# Editing a nanobody against a Bacillota carbonic anhydrase

The target is a carbonic anhydrase from Bacillota: MNYTREKLLNGNKRYLISSNSNLRIDTAENGQKPYAVVLCCSDSRVIPEKIFDADIGELFVIRVAGNVLDNHQMGSIEYALKHLNCNHIIVLGHTGCGAVHAAITKKGDGFIKHITDEICKAIGDEKDEYNACKLNALYAANRLKTELLENSSASNIVIECAIYDIKSGEVEWL

The starting nanobody, numbered sequentially rather than by an antibody scheme: QVQLVESGGGLVQAGGSLRLSCAASGSIFRRNVVGWYRQAPGKQRELVAAISALDFTIYADSVKGRFTLSRDNAKNTVYLQMNSLKPEDTAVYYCNVYTDEHYWGQGTQVTVSS

Co-folded model of the target and the binder:
Amino acid sequence: MNYTREKLLNGNKRYLISSNSNLRIDTAENGQKPYAVVLCCSDSRVIPEKIFDADIGELFVIRVAGNVLDNHQMGSIEYALKHLNCNHIIVLGHTGCGAVHAAITKKGDGFIKHITDEICKAIGDEKDEYNACKLNALYAANRLKTELLENSSASNIVIECAIYDIKSGEVEWL
Amino acid sequence: QVQLVESGGGLVQAGGSLRLSCAASGSIFRRNVVGWYRQAPGKQRELVAAISALDFTIYADSVKGRFTLSRDNAKNTVYLQMNSLKPEDTAVYYCNVYTDEHYWGQGTQVTVSS
């Protein structure tokens, strides 16, 4: 057995002991009822459930490098709105984002270029990474409003935009 | 094709105020993130402020508390109120919006004398 699989197996064993089995069983039987949708980066330092002290079934998380939107992220958010009645959407950007850095430096290639091209729409000529991370999150929130929600009959949907500082651990709401 | 026209620049003494305007040729500011950038001679163009269709705003640290960005969707215009101006604010100020590509205005000169 390779080292990576062994780490994952041991982690799962600890999870089975430490996790809230009542919530796991209840949500399996009765379905999830998350109180928020969180769009965030795939960065291994950005863990929405830890950041927001959330448990099984509480957050509907969409995780993609650079917290960018394409049809799959839009479809996932739409699913939560329509089928889970989850009406609060958080766009969570973060400091030290590798995808934002790649967009600033124009280093995206291959499939990564789809991500960096999307970020470039948001950041223009911005070279400061902190400002670029904020622009990128703000742009994603703007796309959700104008491309997803303006065609919706629901009027109670809330979009919020925030930045997680990977060093301090604090969340700055925009 | 989007055309952006900046206005309101000029010469002002340190501590003074200016209000910049960016007018668009179409009804685009209602739906898009609009940014103000500036470029001093020999320097990179840098963000000053941006506003989303949700009215979320961001400001560069160097201007926070002194500059205020606002949008008038009926007039398809974005305003940058610049107070407590400093000589280091001297630059050409550009309006930017992304729709199908990045559009930039021609810029308006702001000169702050000491």

Every structure and outcome described here is a computed prediction that has not been checked by experiment.

## Trial 1: Ala53 to Ser

Each trial edits the parent sequence, meaning the best design so far. Here Ser replaces the binder's Ala53, a CDR2 residue whose backbone hydrogen bonds to target Asn142. Predicted binding under this edit is impaired, so Ala stays.

Ser53 adds hydrogen bonds to target Asn142 and Lys145, but the binder's Arg31, Val33 and Ser52 each give up contact. Even a slightly larger side chain may unsettle the neighbors.

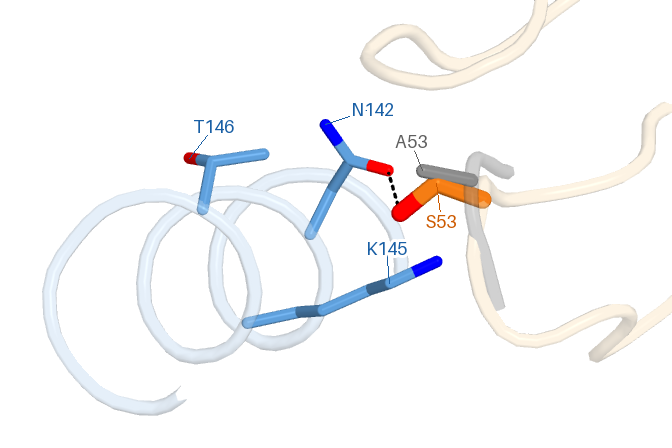
Ala53 to Ser, with the old side chain in gray, the new one in orange, and target Asn142, Lys145 and Thr146 in blue. The close-ups each come from a single predicted structure, whose polar contacts are dashed; a bond that most other predictions lack is treated as absent in the text.

## Trial 2: Ser52 to Thr

The binder's Ser52, in CDR2, rests against target Leu138 and Asn142. Introduced into the parent sequence, Thr produces a large loss in predicted binding and is dropped.

The variant has no reliable placement on the target. Perhaps the site is too snug for an extra methyl group.

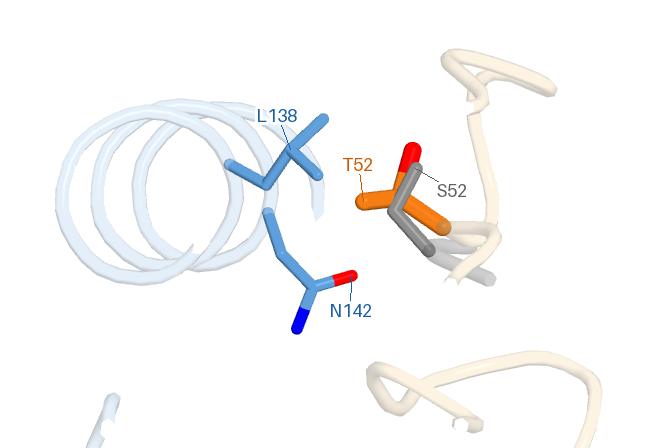
Ser52 to Thr, beside target Leu138 and Asn142.

## Trial 3: Arg30 to Ser and Leu54 to Phe

The binder's Arg30, in CDR1, makes no lasting target contact, while Leu54, in CDR2, touches target Ala141, Lys145 and Ile159. The modeled interaction with this double variant benefits, and both edits enter the parent sequence.

Phe54 lies against target Ala141, Asn142 and Lys145, and Ser30 remains unengaged. Elsewhere, binder Phe56 reaches target Leu174, and the backbone of binder Tyr59 hydrogen bonds to target Lys134. A broad ring may cover this helix better, though the gain cannot be assigned to either edit alone.

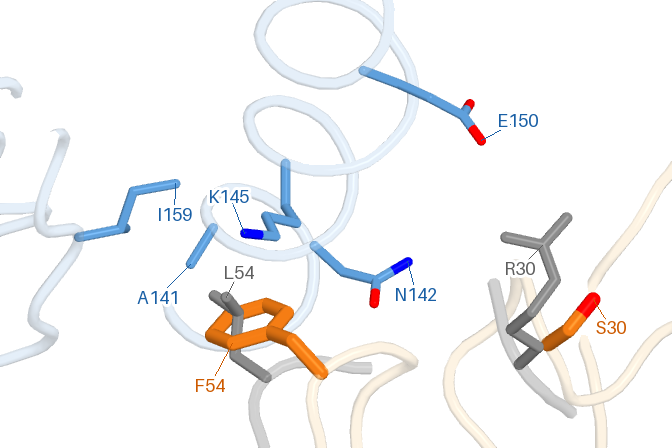
Arg30 to Ser and Leu54 to Phe, with target Ala141, Asn142, Lys145, Glu150 and Ile159.

## Trial 4: Phe54 to Asp

Asp replaces the binder's new CDR2 ring, which covers target Ala141, Asn142 and Lys145. Think of this edit as a major downgrade to predicted binding. Phe stays.

Asp54 touches only target Lys145, forming a salt bridge, and other contacts disappear, including that between binder Phe56 and target Leu138. The charge pair probably cannot repay the loss of nonpolar coverage.

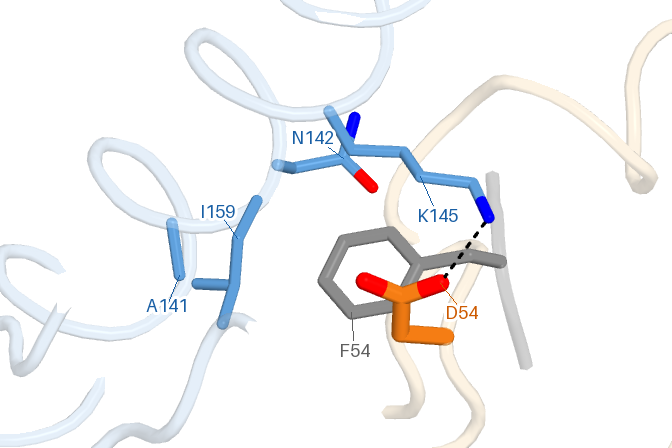
Phe54 to Asp, near target Ala141, Asn142, Lys145 and Ile159.

## Trial 5: His102 to Met

In CDR3, the binder's His102 hydrogen bonds to the backbone of target Cys120 and Lys121, and leans on Lys121 and Gly124. With Met here, computed binding is severely impaired, so His is kept.

No dependable bound arrangement emerges. The likely reason is that Met cannot reproduce the ring's hydrogen bonding at the end of the target helix.

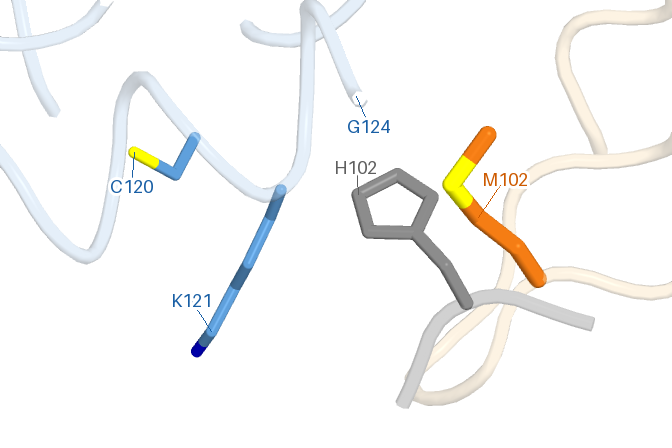
His102 to Met, with target Cys120, Lys121 and Gly124.

## Trial 6: Arg31 to Lys and Val33 to Thr

Both edits fall in the binder's CDR1. Arg31 hydrogen bonds to target Asn142 and Thr146 and forms a salt bridge with Glu150, while Val33 sits against target Leu138, Tyr139 and Asn142. Together, the edits produce a steep loss in predicted binding, and neither is kept.

The variant's position on the target is uncertain. Lys has less reach than Arg, and Thr brings a hydroxyl into largely nonpolar surroundings, so either could be responsible.

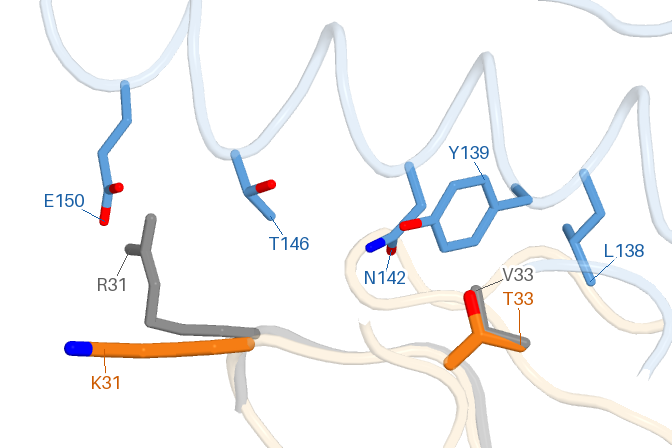
The Arg31 to Lys and Val33 to Thr variant laid onto the earlier design's pose, with target Leu138, Tyr139, Asn142, Thr146 and Glu150.

## Trial 7: Tyr98 to Trp

The binder's Tyr98, in CDR3, lies against target Lys121. The predicted interaction between the target and the Trp variant suffers badly, and Tyr remains.

The complex is too uncertain for its contacts to be read. Trp is still aromatic, but its bulkier double ring may not fit where Tyr does.

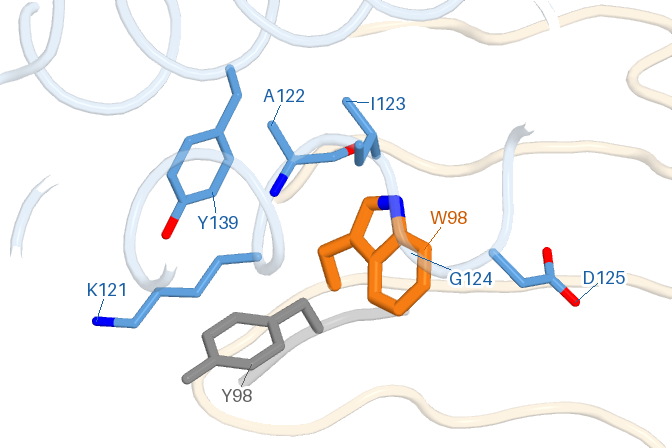
Tyr98 to Trp, near target Lys121 through Asp125 and Tyr139.

## Trial 8: Ala53 to Phe

This edit puts a ring on the binder's Ala53, in CDR2, which meets target Asn142 through its backbone. Think of it as a severe downgrade to expected binding. The parent sequence is unchanged.

The variant finds no convincing position on the target. Taken with the Ser result, this suggests room for little more than a methyl group.

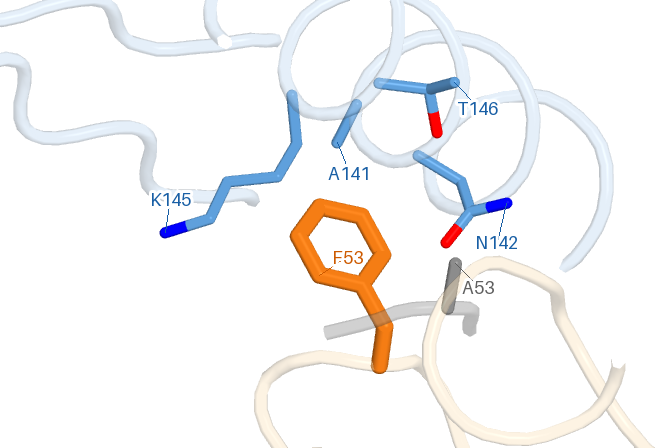
Ala53 to Phe, beside target Ala141, Asn142, Lys145 and Thr146.

## Trial 9: Asn32 to Thr

The binder's Asn32, in CDR1, only grazes target Asn142. Modeled binding under the edit to Thr is impaired, so Asn stays.

Thr32 brushes the same residue, while binder Phe56 loses touch with target Cys161. The local contacts do not explain the result, though a branched side chain could alter the loop's shape.

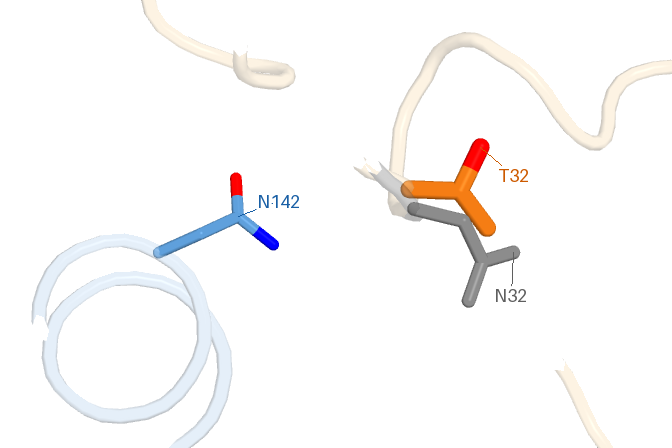
Asn32 to Thr, with target Asn142.

## Trial 10: Val33 to His and Ser52 to Ile

The binder's Val33, in CDR1, and Ser52, in CDR2, both touch target Leu138 and Asn142, and Val33 also meets target Tyr139. Introduced into the parent sequence, these edits produce a large loss in computed binding and are discarded.

There is no trustworthy complex to inspect. Both side chains grow beside the same stretch of helix, so crowding is plausible, but their effects cannot be separated.

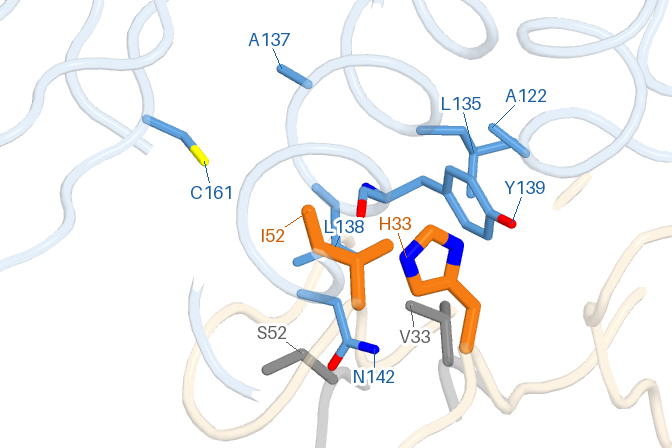
The Val33 to His and Ser52 to Ile variant laid onto the earlier design's pose, with target residues including Leu138, Tyr139 and Asn142.

## Trial 11: Thr99 to Val

The binder's Thr99, in CDR3, has no consistent contact with the target, and Val swaps its hydroxyl for a methyl. The predicted interaction benefits, and Val99 joins the parent sequence.

Val99 makes no lasting contact either, so the interface offers no explanation. It might help CDR3 hold a useful shape.

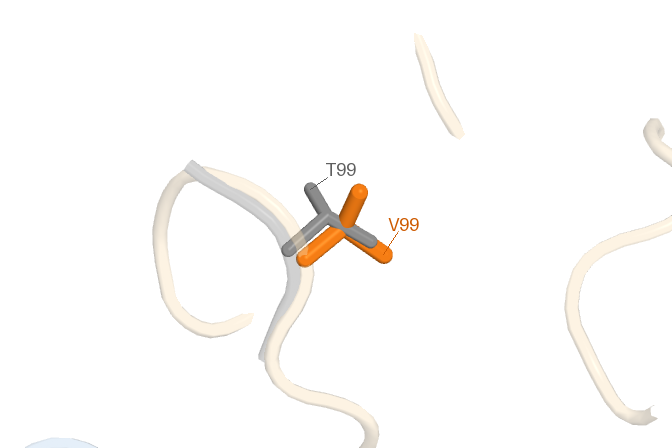
Thr99 to Val, with no target residue close enough to be drawn.

## Trial 12: Phe56 to Leu

In CDR2, the binder's Phe56 rests on a hydrophobic patch of target Leu138, Cys161 and Leu174. Think of Leu here as an upgrade to predicted binding. It is carried forward.

Leu56 keeps target Leu138 and Cys161 but releases Leu174, and binder Phe54 now reaches target Ile159. A smaller hydrophobic side chain may let the loop settle more comfortably.

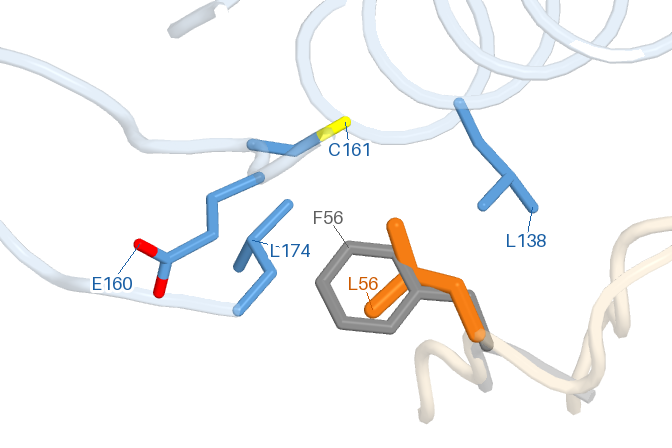
Phe56 to Leu, with target Leu138, Glu160, Cys161 and Leu174.

## Trial 13: Tyr98 to Glu

This edit places a negative charge in CDR3, where the binder's Tyr98 touches target Lys121. Binding is predicted to be impaired, and Tyr is retained.

Glu98 contacts target Lys121 and Tyr139 without forming a salt bridge. Binder Asp61 gains one with target Lys134, but binder His102 loses its hydrogen bond to target Cys120 and its packing against Lys121. The Tyr ring may help keep His102 seated.

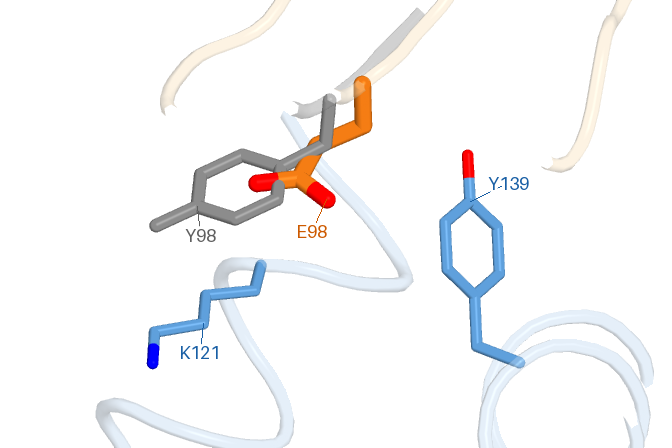
Tyr98 to Glu, beside target Lys121 and Tyr139.

## Trial 14: Tyr98 to Lys

Now a positive charge replaces the same binder ring beside target Lys121. Lys produces a large loss in modeled binding and is dropped.

Lys98 also touches target Lys121 and Tyr139. Binder Asp61 gains contacts, but His102 suffers the same losses as with Glu, and binder Val33 leaves target Leu138. Repulsion from target Lys121 may add to the cost of removing Tyr.

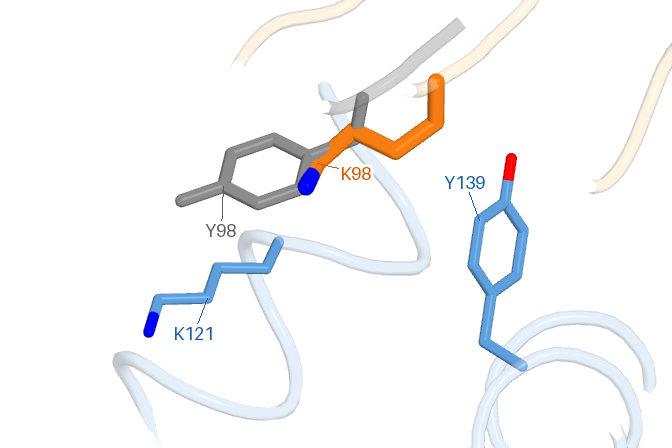
Tyr98 to Lys, beside target Lys121 and Tyr139.

## Trial 15: Arg31 to Tyr

In the current parent sequence, CDR1's Arg31 hydrogen bonds through its backbone to target Asn142 and through its side chain to the backbone of target Thr146. The predicted interaction with the Tyr variant is essentially unaffected, and Arg stays.

Tyr31 keeps only the bond to target Asn142, which suggests that the backbone matters more here than the side chain's hydrogen bond.

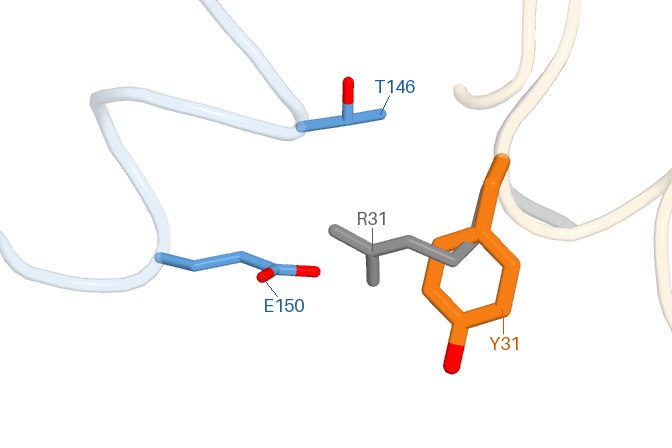
Arg31 to Tyr, with target Thr146 and Glu150.

## The final design and what the target favors

The best design comes from trial 12 and carries Arg30 to Ser, Leu54 to Phe, Phe56 to Leu and Thr99 to Val. Its predicted binding is far better than the starting nanobody's, and its interface is modeled with confidence.

Final sequence: QVQLVESGGGLVQAGGSLRLSCAASGSIFSRNVVGWYRQAPGKQRELVAAISAFDLTIYADSVKGRFTLSRDNAKNTVYLQMNSLKPEDTAVYYCNVYVDEHYWGQGTQVTVSS

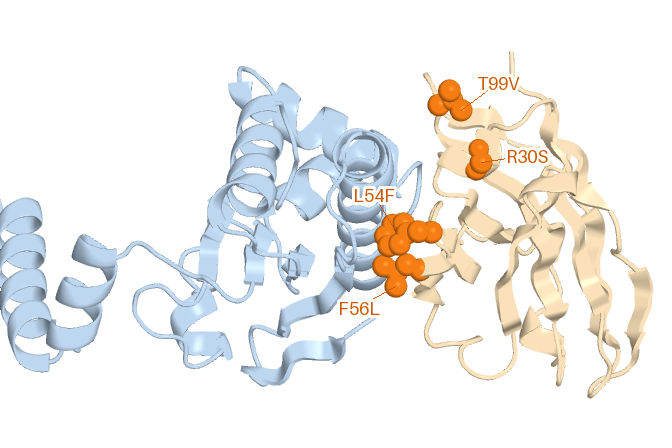
The final complex, with the target in pale blue, the binder in pale orange and the side chains that differ from the start as orange spheres.

The predictions favor a close fit along the target helix bearing Leu138 and Asn142, made by the binder's compact Val33, Ser52 and Ala53. Beside them, they favor hydrophobic side chains of suitable size: Phe54 against target Ala141, Lys145 and Ile159, and Leu56 against target Leu138 and Cys161. The binder's Leu47 and Ile58 add packing, and its Arg45 pairs with target Asp125, though no trial tests these three.

Around target Lys121, the predictions favor the binder's Tyr98 ring and hydrogen-bonding His102, with Val at position 99, away from the target. Binder position 31 accepts Arg or Tyr, and position 32 prefers Asn to Thr. The edits to avoid, on this evidence, are extra bulk at 52 or 53, Asp at 54, a charge or larger ring at 98, and loss of hydrogen bonding at 102. A new hydrogen bond or salt bridge is not expected to pay off here if it costs the surrounding fit.